Designing a minibinder for a Sel1 repeat protein

The target is a Sel1 repeat family protein from Enterobacteriaceae.

Target sequence: MKKLALPALFSLCCIASAGAADNELSLAKKALLGDYQAQRNLAYGYVHGWGKNGDADFIPQDSIRACAWRKVILLANQKTADSSDYMNESVDCQKVSAADNQDVWKLVWTIVNNLPH

Starting binder sequence: NSSSSESKEELVEEFIELVKKLLEIYQNSTSAEALKEMKEIMEEIRELLKKIEKNKGIFKEFKKLLKEFFESFKEFINQ

This is the structural model for those sequences.
């Protein structure tokens, strides 16, 4: 438990620096423009959920979208992505059932097709 | 220039561009001609993955990711 909190605190610090006024839509817009930190913040938000429905900063918990964005981070940020990005993809995608794996990849295909060069 | 020793960035960029082309065709048509073009691009991707596999500057976890990406699409269109 306490060991798990250390990685979560690190990820939380990254999110706090990027998203004081952001929500799912604003983060998704930035992420689709190729903003690496927005992509990480959005993935983190989908892993855990953020805020409550109706809050200005609400992001629903969604393991499929979380896993998809973790894969996109690796595909789209080769020079910037680090070992924590690879670890987060492994951890967050393990939360997705085998039955939903194709839905993850459909999202990855859609996102990749919409990313700038 | 027969068998280029492309950098890892060039190989990955080429992979992404081919996948984008594949997705564009898939989204816009289901014709027999579109399917033939998609299969030709899939062969190009398959050859590119062989080059990627040989590149020692690419993490094995990333090579696995690229293969999974391609296999998921291949399964979808060949069912």
């Amino acid at each position: 438990m306490k060991k798990l909190a250390l990685p979560a605190l690190f990820s939380l610090c990254c999110i706090a620096s990027a998203g004081a006024a952001d929500n799912e839509l604003s983060l998704a817009k930035k992420a689709l423009l190729g903003d690496y930190q927005a992509q990480r913040n959005l993935a983190y938000g989908y892993v855990h959920g953020w805020g409550k429905n109706g809050d200005a900063d609400f992001i629903p918990q969604d393991s499929i979208r979380a896993c998809a964005w973790r894969k996109v981070i690796l595909l789209a940020n080769q020079k910037t992505a680090d070992s924590s990005d690879y670890m987060n993809e492994s951890v967050d995608c393990q939360k997705v059932s085998a039955a939903d794996n194709q839905d993850v990849w459909k999202l990855v295909w859609t996102i990749v097709n919409n990313l700038p060069h | 220039n027969s068998s280029s020793s492309e950098s890892k960035e060039e190989l990955v960029e080429e992979f992404i561009e081919l996948v984008k082309k594949l997705l564009e065709i898939y989204q816009n048509s289901t014709s027999a001609e579109a399917l033939k073009e998609m299969k030709e691009i899939m062969e190009e991707i398959r050859e590119l993955l062989k080059k990627i596999e040989k590149n020692k500057g690419i993490f094995k976890e990333f090579k696995k990711l690229l293969k999974e990406f391609f296999e998921s699409f291949k399964e979808f269109i060949n069912q």

All structures and binding effects here are computed predictions that experiments would have to confirm.

Problem: The starting design is the first reference. What does F69D, in the binder's third helix, do?

Solution: It is expected to reduce affinity greatly. Phe69 lies among the target's Leu75, Trp105, Val108, Trp109 and Val112, and with aspartate no reliable binding mode emerges. Burying a charge in this hydrophobic patch is probably costly.

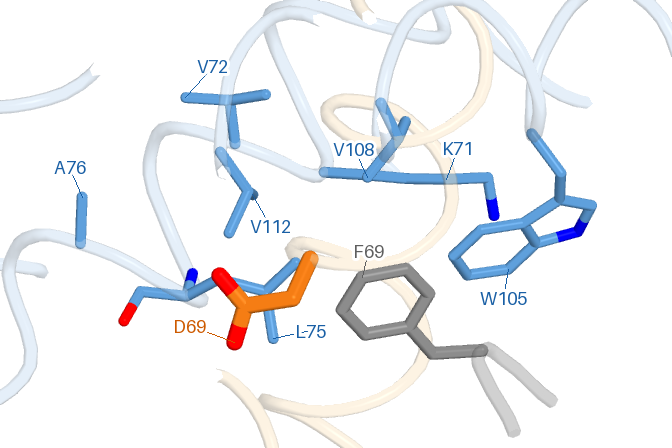
F69D, with the old side chain gray, the new one orange and target residues, including Leu75, Trp105 and Val108, blue. The close-ups each come from a single predicted structure, whose polar contacts are dashed; the discussion ignores those that don't recur across predictions.

Problem: How does an uncharged side chain, F69S, fare there?

Solution: Predicted binding is reduced. Ser69 touches the target's Trp105 and hydrogen-bonds to Trp109, but loses Leu75, Val108 and Val112. Both edits suggest that this position needs hydrophobic bulk.

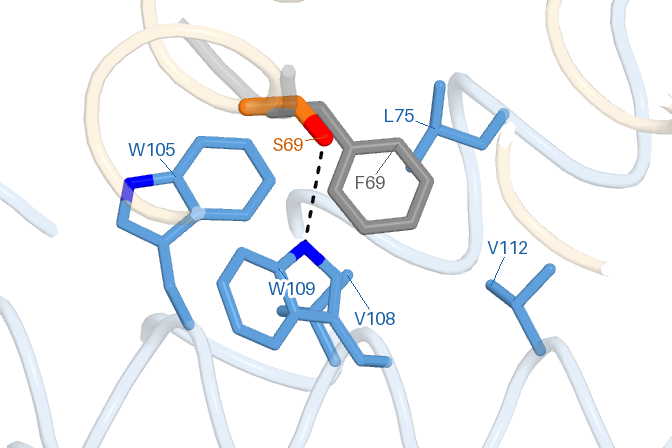
F69S with target Leu75, Trp105, Val108, Trp109 and Val112.

Problem: What follows from K20A, in the binder's first helix?

Solution: The edit is predicted to be very damaging. Lys20 rests against target Val112 and hydrogen-bonds to the Leu115 backbone, whereas alanine only grazes Asn113. Binder Phe69 also loses target Val112. A methyl group seems too short to secure this region and cannot form the bond.

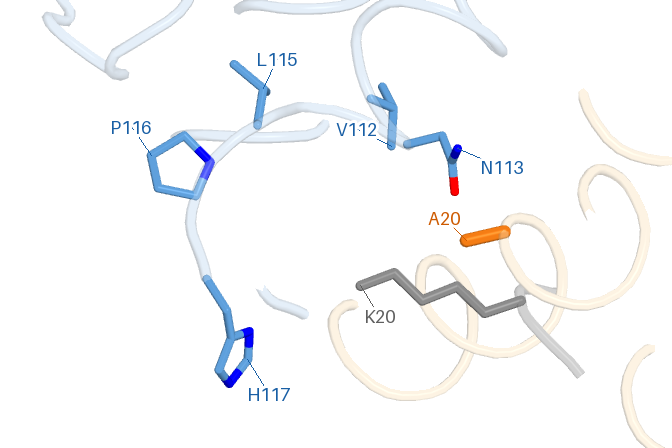
K20A with target Val112, Asn113 and Leu115.

Problem: How does F76I, in the third helix, compare with the reference?

Solution: It underperforms in silico. Isoleucine meets the same target residues as phenylalanine, Lys106 and Trp109, so the contacts do not explain the drop.

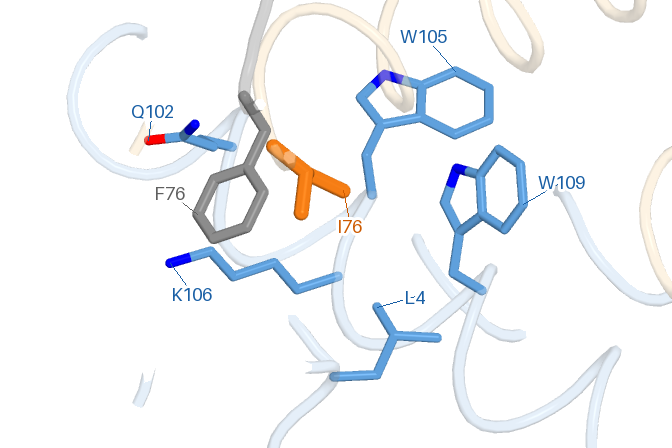
F76I with target Lys106 and Trp109.

Problem: What is the effect of S72M, one helical turn away?

Solution: It is expected to reduce affinity. Methionine keeps target Trp105 and reaches Gln102, but gives up serine's hydrogen bond to Trp109. Binder Lys20 and Gln27 also lose their hydrogen bonds to the target, so the longer side chain may shift how the binder sits.

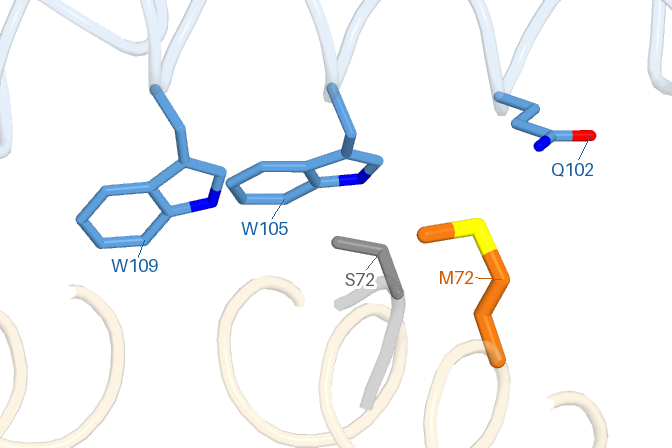
S72M with target Gln102, Trp105 and Trp109.

Problem: What happens when L65E and S72E come together?

Solution: Predicted binding is sharply reduced, and the binder cannot be placed with confidence. In the reference, Leu65 touches the target's Lys71, Leu74, Leu75 and Trp105, while Ser72 sits by Trp105 and Trp109. Two carboxylates probably suit this largely nonpolar surface poorly, though the step cannot separate their effects.

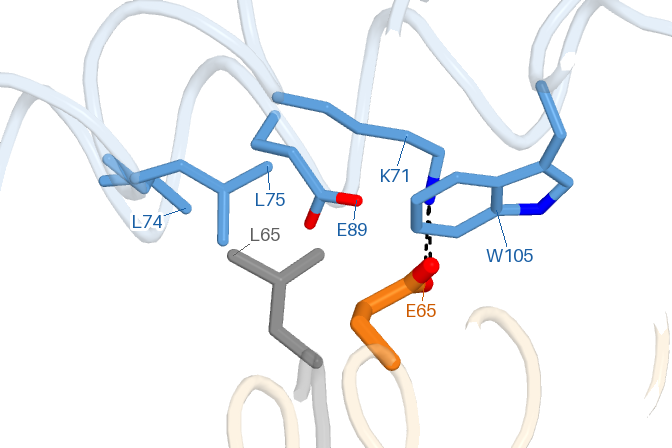
L65E with target Lys71, Leu74, Leu75 and Trp105.

Problem: What does L23F do in the first helix?

Solution: It is expected to enhance affinity, and the variant becomes the reference. Phe23 meets target Trp109 and Asn113, as leucine does, while binder Gln27 loses its hydrogen bond to Asn113. No new partner explains the gain, but a flat ring may fit the same surface more closely.

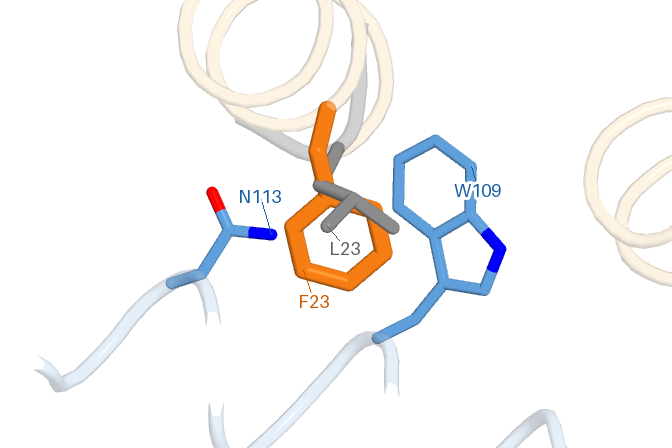
L23F with target Trp109 and Asn113.

Problem: With L23F in place, how do E61Y and F76I fare together?

Solution: Predicted binding is greatly improved, and both edits join the reference. Glu61 touches only target Tyr86, whereas Tyr61 also lies against Glu89 and hydrogen-bonds to it, perhaps easing repulsion between acids. Ile76 reaches target Lys106 and Trp109, where Phe76 by now meets only Lys106, and binder Gln79 gains a hydrogen bond to that lysine. F76I alone underperforms in the starting design, but the background now differs, so neither edit can take sole credit.

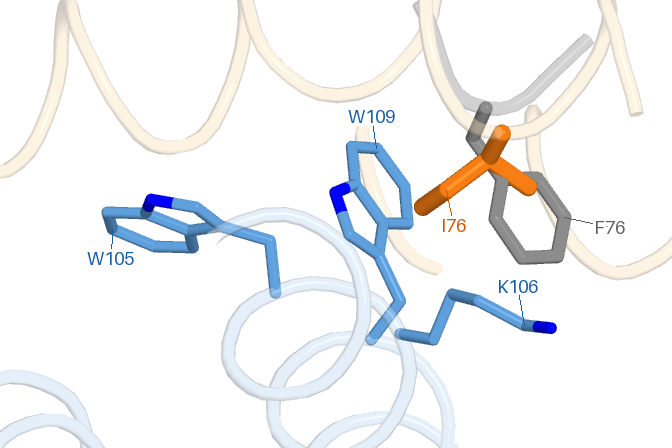
F76I with target Trp105, Lys106 and Trp109.

Problem: What comes of placing a ring in the third helix with L65F?

Solution: The variant underperforms in silico. Phe65 keeps leucine's target partners and adds Glu89, but binder Phe69 loses target Val112, and binder Gln79 its bond to Lys106. The extra bulk may disturb the fit elsewhere, and Leu65 stays.

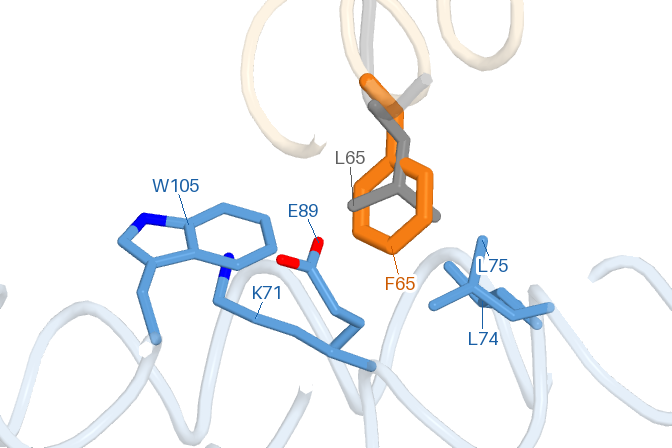
L65F with target Lys71, Leu74, Leu75, Glu89 and Trp105.

Problem: What comes of removing a ring with F73L?

Solution: The edit is predicted to be advantageous and is carried forward. Leu73 still touches target Trp109, and the binder rearranges around that tryptophan: Leu22 gains contact, and a backbone hydrogen bond passes from Phe69 to Val19. Binder Phe23 also reaches target Leu4. The smaller side chain may let Trp109 settle toward the binder's first helix.

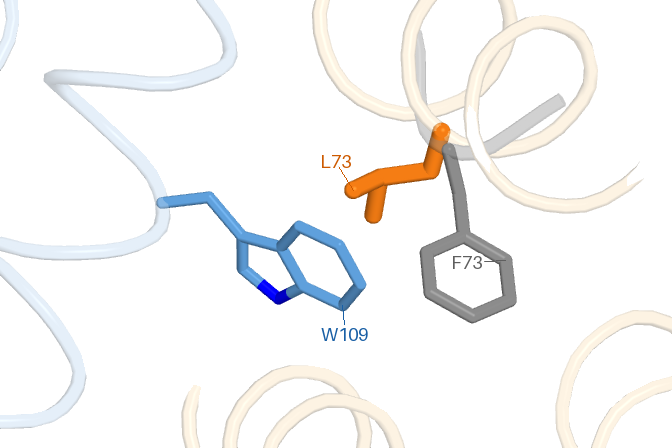
F73L with target Trp109.

Problem: How does the design respond to L22E with I25F?

Solution: The pair is predicted to be highly damaging, leaving no dependable model of the complex. In the reference, Leu22 leans on target Trp109, while Ile25 has no consistent target contact. A charge beside the tryptophan is a plausible cause, but the bulkier Phe25 could also disturb the binder.

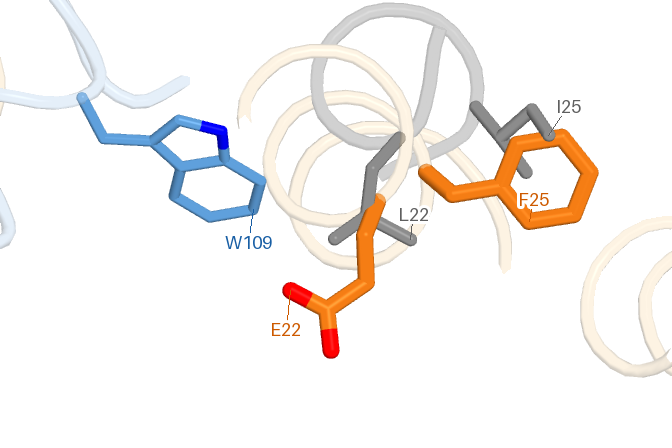
L22E and I25F with target Trp109.

Problem: What does a flexible side chain, F23M, do?

Solution: It is expected to reduce affinity substantially. Phe23 now spans the target's Leu4, Trp109, Thr110 and Asn113, and methionine keeps only Trp109 and Asn113. The salt bridge from binder Glu68 to target Lys71 also goes, and new contacts with target Gln78 and Lys79 apparently do not compensate.

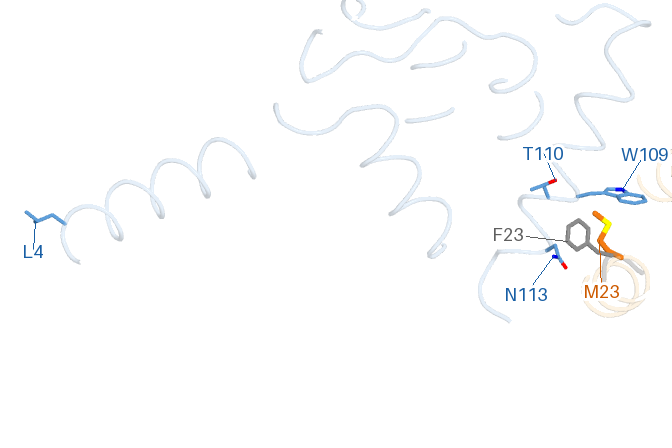
F23M with target Leu4, Trp109, Thr110 and Asn113.

Problem: And F23Y at the same position?

Solution: Predicted binding is essentially unchanged, so Phe23 stays. Tyrosine keeps target Trp109, Thr110 and Asn113 and adds a hydrogen bond to Thr110, but binder positions 23, 26 and 27 all lose target Leu4. These changes may cancel. Set beside leucine and methionine, the result suggests that an aromatic ring is what matters here.

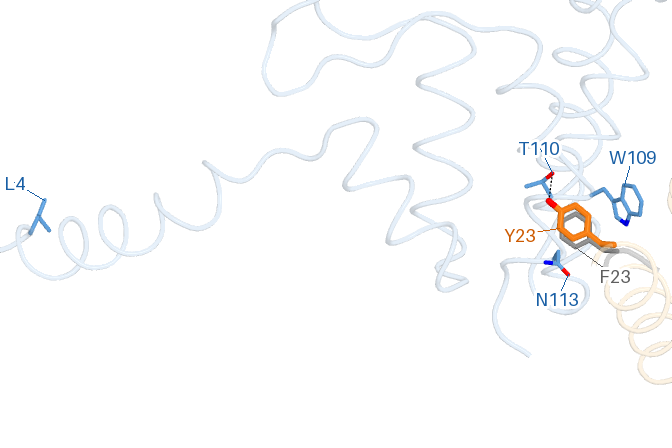
F23Y with target Leu4, Trp109, Thr110 and Asn113.

Problem: What is the outcome of Y61P combined with E75I?

Solution: The pair is predicted to be tolerated, with no clear gain, and the reference stands. Pro61 keeps target Tyr86 but loses Glu89 and its hydrogen bond. Ile75 rests on target Gln102, which Glu75 only brushes, while the binder's first helix loses contacts with target Leu4. Either the edits offset each other or the bond to Glu89 matters little.

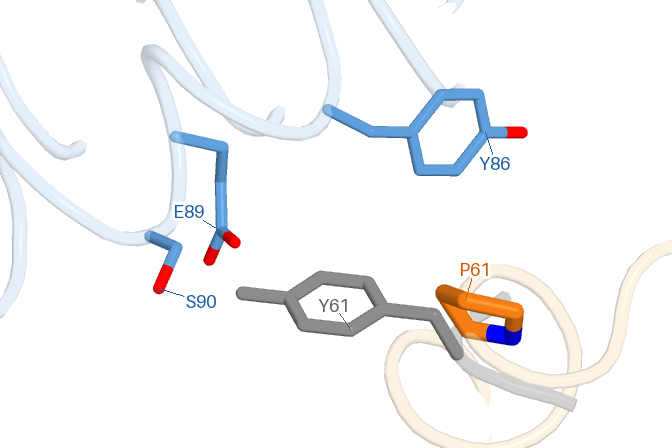
Y61P with target Tyr86, Glu89 and Ser90.

Problem: How do E9K and K20V, both in the first helix, perform?

Solution: They underperform badly in silico, with no trustworthy bound arrangement. In the reference, Glu9 hardly reaches target Lys79, while Lys20 touches target Asn113 and hydrogen-bonds to His117. Losing that long polar side chain echoes K20A, although Lys9 might also repel target Lys79.

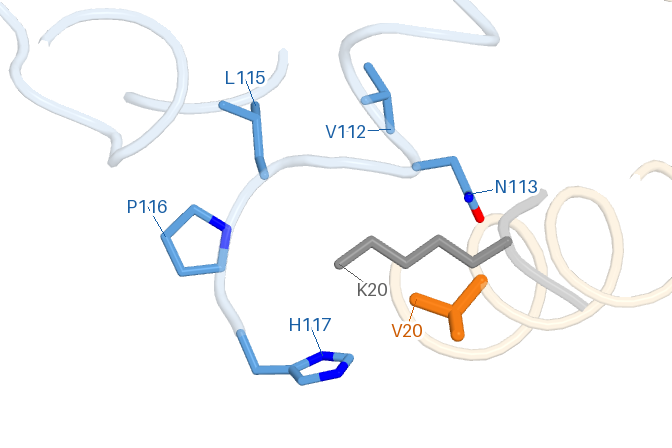
K20V with target Val112, Asn113, Leu115 and His117.

Problem: What happens with Y26R and E75D?

Solution: Predicted binding is severely reduced, and the binder's placement becomes uncertain. Tyr26 lies against the target's Met1, Leu4 and Trp109, whereas Glu75 only skims target Gln102. Putting a charge in place of a ring on that hydrophobic surface seems the likelier cause, but neither edit is tested alone.

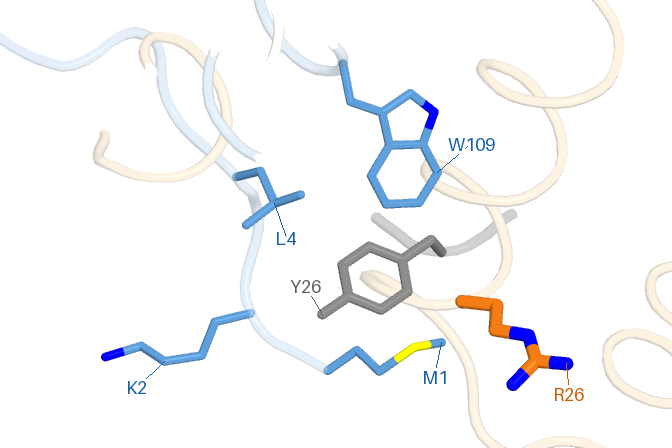
Y26R with target Met1, Lys2, Leu4 and Trp109.

The best design overall carries L23F, E61Y, F73L and F76I, and its predicted binding is greatly improved over the start.

Final sequence: NSSSSESKEELVEEFIELVKKLFEIYQNSTSAEALKEMKEIMEEIRELLKKIEKNKGIFKYFKKLLKEFFESLKEIINQ

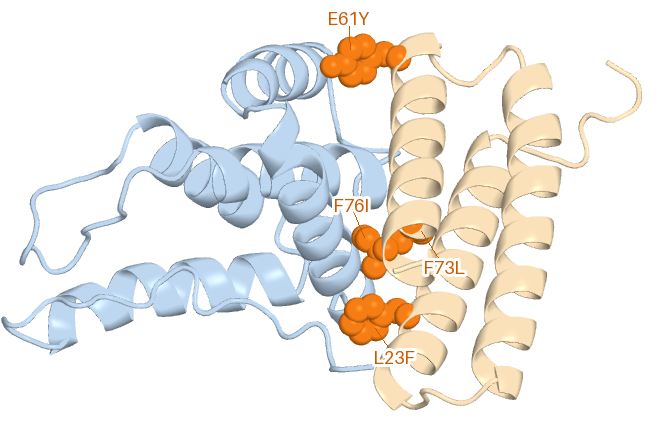
The final complex, with the target pale blue, the binder pale orange and the side chains that differ from the start as orange spheres.

The predictions favor a binder that covers the target's Leu75, Trp105 and Trp109 with well-fitted hydrophobic side chains. On the binder's third helix, that means Phe69, leucine rather than phenylalanine at 65 and 73, and a small serine at 72. Tyr61 and Ile76 are favored as a pair, though Tyr61 may be replaceable. On the first helix, the predictions favor an aromatic ring at 23 and a long hydrogen-bonding lysine at 20, while paired edits suggest keeping Leu22 and Tyr26 against target Trp109.

They disfavor new charges facing the hydrophobic surface, shortening binder Phe69 or Lys20, and extra bulk at 65 or 72, where touching more of the target still comes with weaker predicted binding.